# Tuning a nanobody against a BrnT family toxin

Target, a bacterial BrnT family toxin: MIDLHRVEGFEWDPGNARKNEKHGVTQAEAEQIFVNEPLLLLADDKHSHREARFYALGKTNEERLLHISFTFRGNGTRIRIISARPMHRKERSIYEQKTP

Starting nanobody (VHH): QVQLVETGGGLVQAGGSLRLSCAASGNIGRIDTNGWYRQAPGKQRELVAAIDYEGGTRYADSVQGRFTISRDNAKNAVYLQMNSLTPEDTAVYFCNALIVIDEAEGIAVLYWGQGTQVTVSS

Co-folded model of the target and the binder:
């Protein structure tokens, strides 16, 4: 179950910051999709009890469409972004269909 | 499309009470969680209270014991009873809802209301 209400902030370290750099997405852009509308949330397959993963489809303040893979840390108080990148064509189609 | 509409805001004297309501219209999905947030001028939006589909509740420390969130699943509505209000509670209050639109695929959408102003005068 996705529980965004516990979230107080984001968890960044050199590892996930470097991944975002790789895709040309700033930390600010990645964080923006969680406070902008529309925001589509998908549970990843729950095949491991170590750490549940989720996907978010959303947009930045500048209307850039991002796909974000993320998990929760600190007992749900922080979002750790695993990967942030522009949406692929299929993801844009889902986003537009489900959030018209 | 789902629309969330907040009502019940207004001006109240310190020590007073207000009850906010948030009703979902056009809801064709299952509401999973609801939250109330607030944003004072120049501050970031902060969580006030949340309620999950099993009825579990959580509150910000600053409102614990004074505010109560509740939900009426039949009406697709969520409420915030606010007692013992102080000027520090002055803010625009927003509701949100996480709505499951596809159970099989595990897809949910987060919707926000437009906000309702609460002003607490001393």
């Amino acid at each position: 179950m996705i529980d965004l209400h516990r979230v107080e902030g984001f968890e960044w370290d050199p590892g996930n910051a470097r991944k975002n750099e790789k895709h040309g997405v700033t930390q600010a852009e990645a964080e923006q999709i969680f406070v902008n509308e529309p925001l589509l949330l998908l549970a990843d397959d729950k095949h491991s009890h170590r750490e549940a993963r989720f996907y978010a489809l959303g947009k930045t303040n500048e209307e850039r469409l991002l796909h974000i893979s993320f998990t929760f840390r600190g007992n749900g108080t922080r979002i750790r972004i695993i990967s942030a990148r522009p949406m692929h064509r299929k993801e844009r189609s889902i986003y537009e269909q489900k959030t018209p | 499309q789902v629309q969330l509409v907040e009502t019940g805001g207004g001006l109240v004297q310190a020590g007073g009470s207000l009850r906010l309501s948030c009703a979902a219209s056009g809801n064709i999905g299952r509401i999973d969680t609801n939250g109330w947030y607030r944003q004072a001028p120049g501050k970031q939006r902060e969580l006030v209270a949340a309620i999950d589909y099993e009825g579990g509740t959580r509150y910000a420390d600053s409102v614990q014991g004074r505010f109560t969130i509740s939900r009426d699943n039949a009406k697709n509505a969520v409420y915030l009873q606010m007692n013992s209000l102080t000027p520090e509670d002055t803010a625009v209050y927003f509701c949100n809802a996480l709505i499951v639109i596809d159970e099989a695929e595990g897809i949910a959408v987060l919707y926000w209301g437009q906000g309702t102003q609460v002003t607490v005068s001393s």

Numbering is sequential along each chain, with no antibody scheme applied. The site spans the target's N-terminal residues M1 to R6, the helix and loop around F34 to P38, the strand L39 to A43, and the C-terminal K98 to P100.

In the starting model, nanobody CDR3 residues G106, A108 and L110 pair through their backbones with target A43, L41 and L39. Target H5 sits among nanobody T33, Y37, L47, A50 and R58.

All structures and binding effects here are computed predictions, not measurements. Each mutant is built on and compared with the parent, meaning the best design so far.

## A50M and I107K

The A50M/I107K mutant is a drop, predicted to bind far worse. In the parent, CDR2 A50 rests against target H5, and CDR3 I107 against target L40 and L42. The mutant has no reliable pose, so its contacts are unknown. Methionine may crowd the histidine, while lysine brings a charge to a greasy patch.

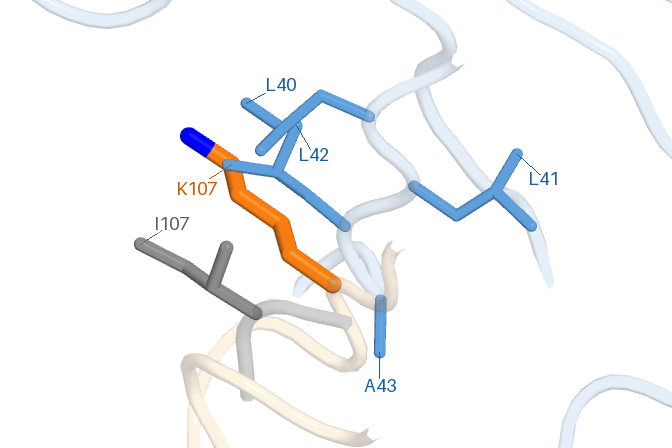
I107K near target L40 to A43, overlaid on the parent's pose, with the old side chain gray, the new one orange and target residues blue. Only one of the repeated predictions is pictured each time, with dashes for its possible hydrogen bonds; only those that persist from model to model count as bonds in the text.

## G35S, L98I and G106E

In the model, G35S, L98I and G106E together appear to compromise binding. CDR1 G35 only grazes target H5, CDR3 L98 grazes target I2 and L41, and G106 makes the backbone bond to target A43. No dependable pose emerges. Glutamate could be repelled by nearby target D45, or the loop may need glycine's flexibility.

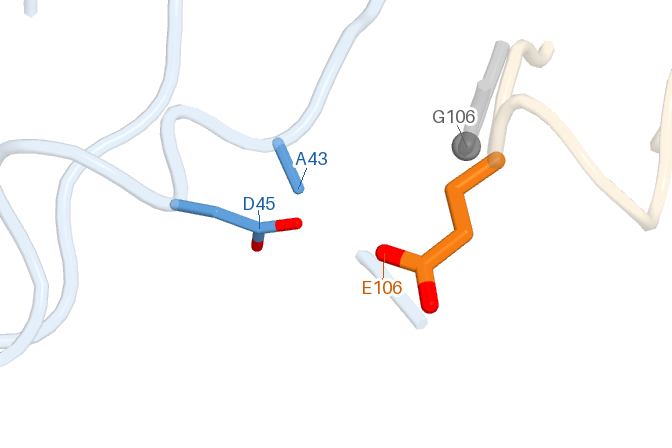
G106E with target A43 and D45.

## G35R, R58S and G106F

As far as predicted binding goes, G35R with R58S and G106F is highly detrimental. The parent's R58, in CDR2, forms a salt bridge with target D3 and a hydrogen bond to the target H5 backbone, and serine is too short to replace it. Two glycines also become bulky residues. The model cannot place this mutant with confidence, so any of the three could be responsible.

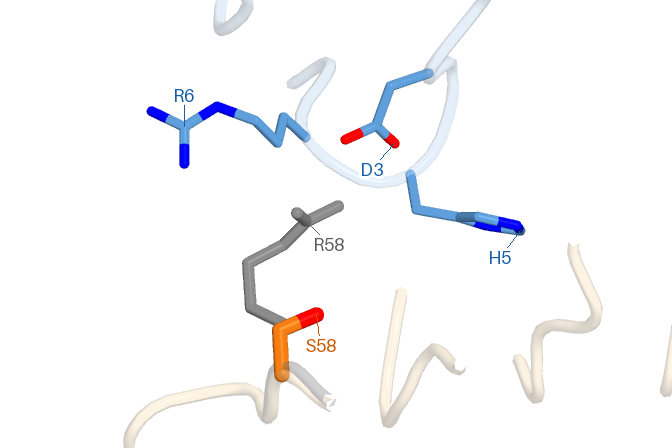
R58S near target D3, H5 and R6, overlaid on the parent's pose.

## N34I, R58P and V109L

N34I, R58P and V109L are jointly unfavorable for predicted binding. CDR1 N34 has only a glancing contact with target H5, while CDR3 V109 leans on target T99. The new pose is uncertain. Proline is my first suspect, since it removes the charge that pairs with target D3 and may distort the nanobody's strand.

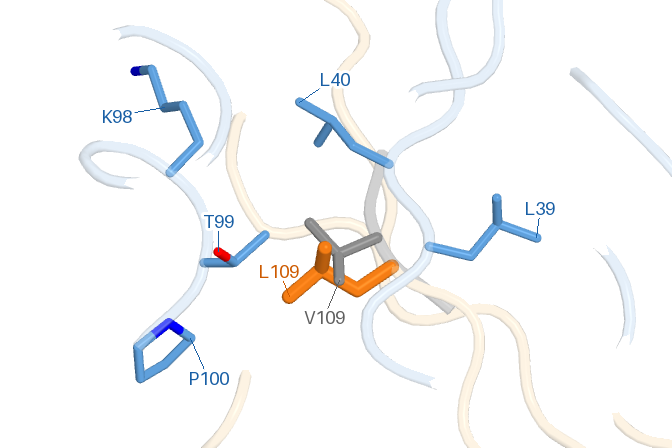
V109L with target L39, L40, K98, T99 and P100.

## I107L and L110F

With I107L and L110F, the nanobody is predicted to hold the target less firmly. Both positions lie in the paired stretch of CDR3, with I107 against target L40 and L42, and L110 against target L39. Both stay hydrophobic, yet the pose becomes unreliable. That suggests shape matters in at least one of these spots.

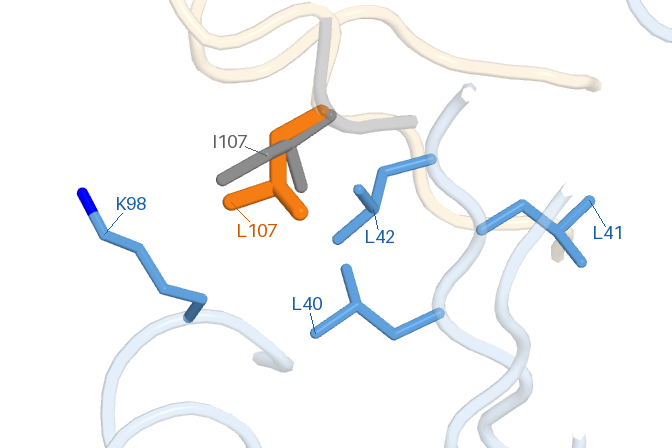
I107L with target L40, L41, L42 and K98.

## N34T and N96R

The N34T/N96R mutant will presumably bind on par with the parent, which stays in place. Position 34 still just brushes target H5. At the base of CDR3, N96 hardly reaches that histidine, whereas R96 lies against it, hydrogen bonds to it through the nanobody backbone, and also bonds to the target F34 backbone.

Nanobody G35 gains a backbone bond to target H5, and L110 reaches target L4. However, nanobody T33 loses its bond to H5 and Q1 leaves target P100, so the gains and losses may cancel.

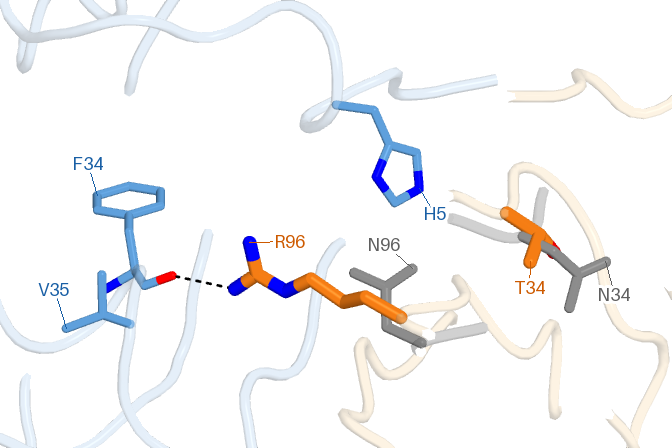
N96R and N34T with target H5, F34 and V35.

## R58Q and A108I

The R58Q/A108I mutant is a drop, with weaker predicted binding. Glutamine can hydrogen bond but cannot reproduce the salt bridge to target D3. Isoleucine adds branched bulk where A108 pairs with the target L41 backbone. Without a trustworthy pose, there is no telling which matters more.

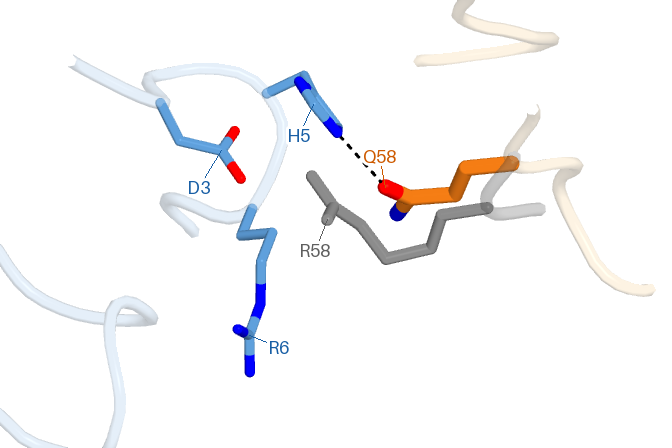
R58Q with target D3, H5 and R6.

## N96K and I107T

In the model, N96K with I107T appears to compromise binding severely, and no clear pose survives. Lysine replaces a residue that only skims target H5. Threonine keeps isoleucine's branching but offers target L40 and L42 a smaller, more polar surface. Since a positive charge at 96 is tolerated in the N34T/N96R mutant, I lean toward I107T as the cause.

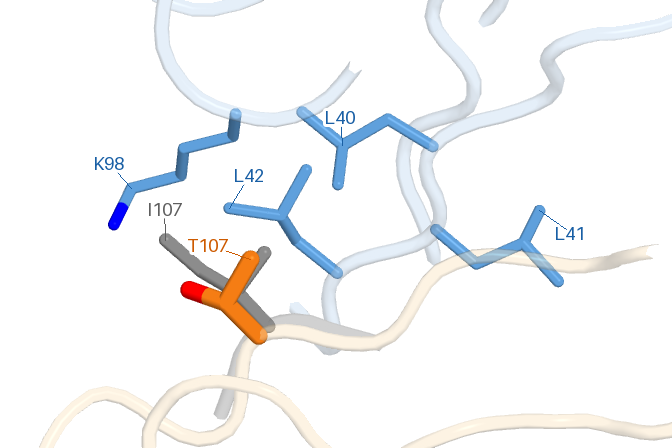
I107T with target L40, L41, L42 and K98.

## N34Q and A108Q

For predicted binding, N34Q with A108Q is highly beneficial, and this mutant becomes the parent. A108 offers just its backbone pairing with target L41. Q108 keeps that, lies against target M1 and I2, and hydrogen bonds to the I2 backbone. Its long, polar-tipped side chain seems to tie the target's N-terminus to the paired strand.

Q34 contacts target H5 as lightly as N34 does. Elsewhere, nanobody G35 and N96 gain hydrogen bonds to H5, Y37 loses one, and L98 settles against target L4. The contacts point to A108Q, though neither change is tested alone.

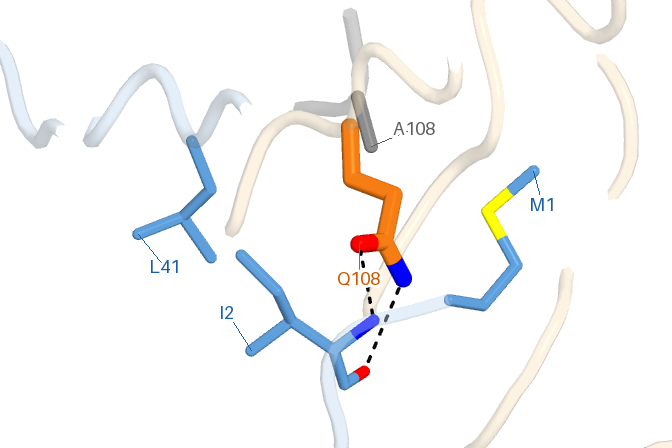
A108Q with target M1, I2 and L41.

## T33A, G56I and Q108G

T33A, G56I and Q108G together are very unfavorable for predicted binding. Alanine lacks the hydroxyl with which CDR1 T33 bonds to target H5, and CDR2 G56 has no consistent target contact to lose. The pose is unresolved, but glycine at 108 removes the side chain that reaches target M1 and I2 and probably loosens the paired strand.

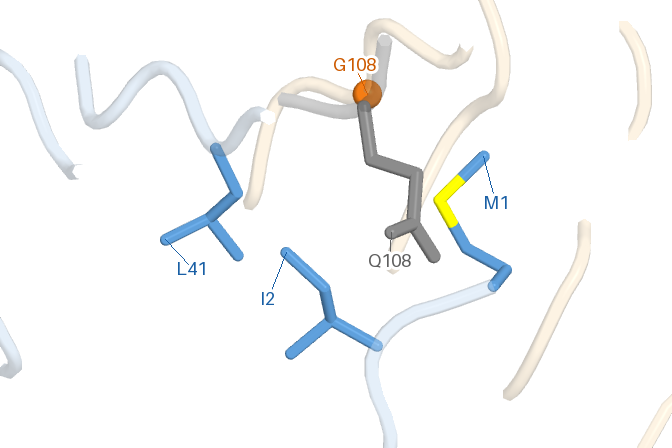
Q108G with target M1, I2 and L41.

## A50S, V109T and Y111G

With A50S, V109T and Y111G, the modelled hold on the target is much weaker. S50 still sits against target H5. T109 trades valine's contact with target T99 for a hydrogen bond to the target L39 backbone. In CDR3, losing the Y111 ring leaves nothing at that position to cover target P38.

Nanobody V100 and Q108 also stop packing against target M1, and L98 against H5. Nanobody D32 reaches M1 and D102 gains a salt bridge to target K98, but the new contacts apparently cannot repay the lost packing.

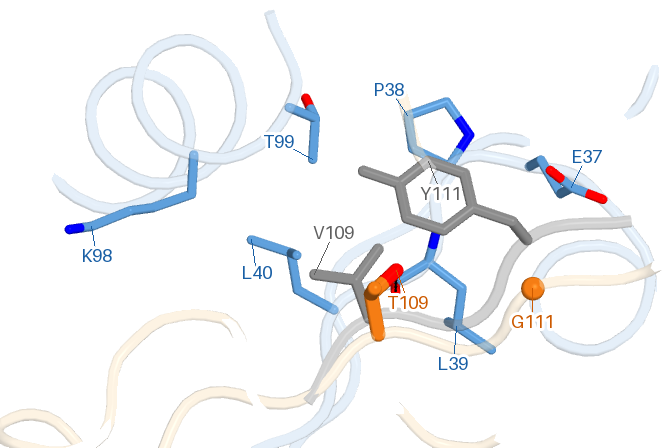
V109T and Y111G with target E37 to L40, K98 and T99.

## I101Q, D102W and V109Y

The I101Q/D102W/V109Y mutant will presumably bind far more weakly than the parent. All three changes fall in CDR3, where I101 rests on target K98, D102 grazes target M1, and V109 meets target T99. The model finds no convincing pose. Two large aromatics may crowd the loop, and glutamine may suit the lysine's hydrocarbon stem less well than isoleucine.

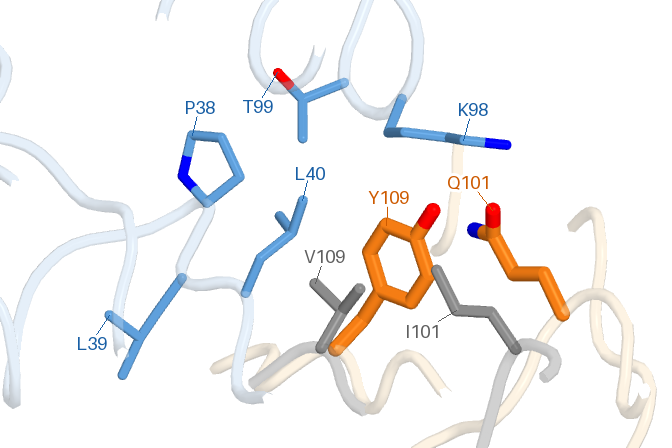
V109Y and I101Q with target P38, L39, L40, K98 and T99.

## G35A, G106V and L110S

The G35A/G106V/L110S mutant is a drop, predicted to bind worse. A35 touches target H5 in place of glycine's backbone hydrogen bond. G106 makes only light contacts in this parent, whereas V106 packs against target M1, I2 and A43 and pairs with the A43 backbone. S110 retains both the pairing and the contact with target L39.

Nanobody I101 loses target K98, but with so much gained or kept, the contacts don't readily explain the result. Serine may simply bury less hydrophobic surface than leucine.

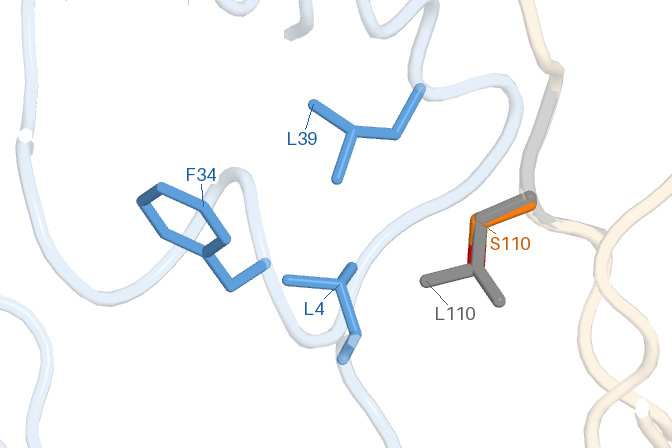
L110S with target L4, F34 and L39.

## T33A, Y53S and V100I

In the model, T33A, Y53S and V100I together appear to boost binding, making this the new parent. A33 gives up the hydrogen bond to target H5, and CDR2 position 53 has no stable target contact before or after. CDR3 I100 lies against target M1 as valine does, perhaps more snugly with its extra carbon.

Nanobody Y37 gains a bond to the target L4 backbone, while G35 loses its bond to H5. No contact clearly accounts for the gain. T33A is evidently tolerable here, which shifts suspicion for the T33A/G56I/Q108G result toward its other changes.

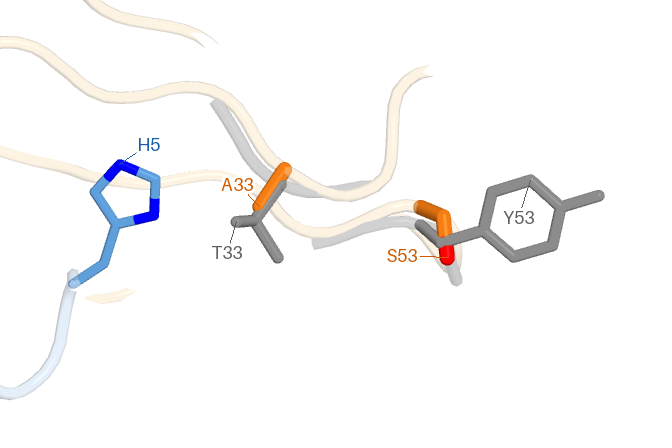
T33A and Y53S with target H5.

## D32E, I101W and L110M

As far as predicted binding goes, D32E with I101W and L110M is highly detrimental. Locally, little looks amiss: CDR1 E32 makes fuller contact with target M1, W101 still meets target K98, and M110 keeps target L39 while adding L4.

The cost may lie nearby. Nanobody L98 loses target L4, V109 moves from target T99 to L40, and W112 loses its bond to the target F34 backbone. The longer or larger side chains may be displacing their neighbors.

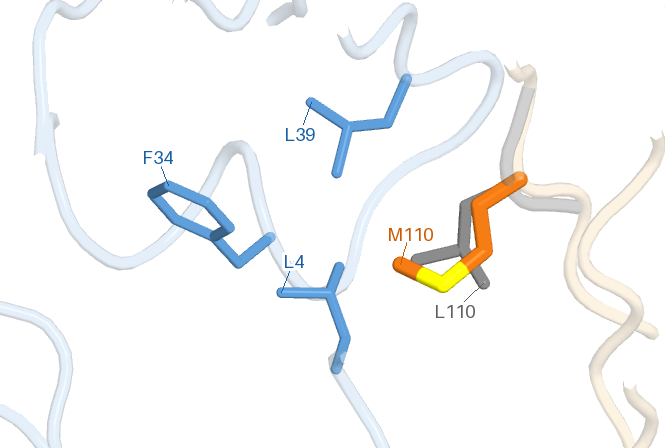
L110M with target L4, F34 and L39.

## R58F, L98V and G106F

R58F, L98V and G106F are, as a set, very unfavorable for predicted binding. F58 loses the salt bridge to target D3 and the bond to the H5 backbone, merely brushing target R6. The shorter V98 no longer packs against target L4, and F106 makes only glancing contacts despite its size. Nanobody Y111 also leaves target P38. New framework hydrogen bonds, from Q44 to target E31 and R45 to the target V35 backbone, seem too little to compensate.

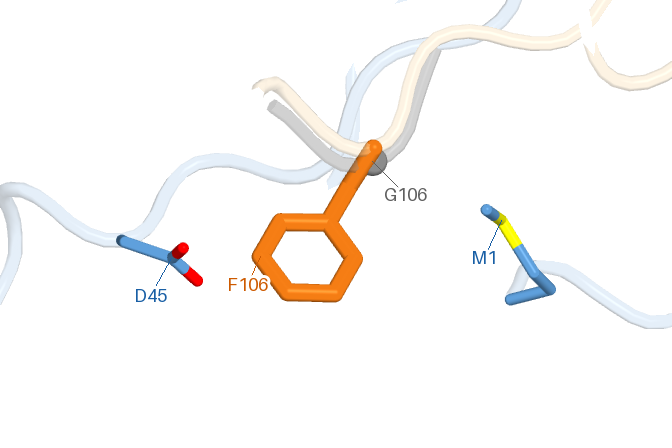
G106F with target M1 and D45.

## What this target wants

The best design carries T33A, N34Q, Y53S, V100I and A108Q, and is predicted to bind far better than the start, with a confidently modelled interface.

Final sequence: QVQLVETGGGLVQAGGSLRLSCAASGNIGRIDAQGWYRQAPGKQRELVAAIDSEGGTRYADSVQGRFTISRDNAKNAVYLQMNSLTPEDTAVYFCNALIIIDEAEGIQVLYWGQGTQVTVSS

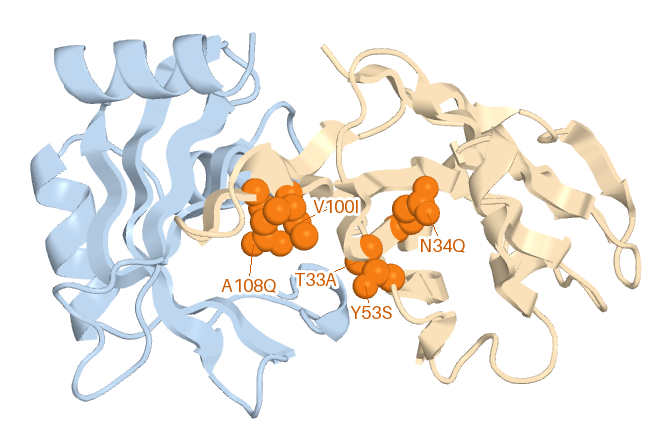
The final complex, with the target pale blue, the nanobody pale orange and side chains that differ from the start as orange spheres.

The predictions favor a CDR3 that pairs with target L39 and L41 through the backbones of nanobody positions 110 and 108. Glutamine at 108 adds a hydrogen bond and packing at the target's N-terminus. Around it, they favor well-fitted hydrophobic side chains: nanobody I107 on target L40 and L42, L110 on L39, V109 and Y111 on P38, L98 on L4, I100 on M1, and I101 on K98. Framework W112 covers target F34 to E37.

Target H5 is held by nanobody Y37, L47, a small A50 and a hydrogen-bonding N96. Arginine is favored at 58, where it pairs with target D3, and every mutant replacing it scores worse.

The predictions argue against polar replacements at nanobody 107 or 110, stripping the side chains from 108 or 111, replacing the glycines at 35 and 106, and putting large aromatics into CDR3. Every mutant combines changes, so these are trends rather than verdicts on single residues.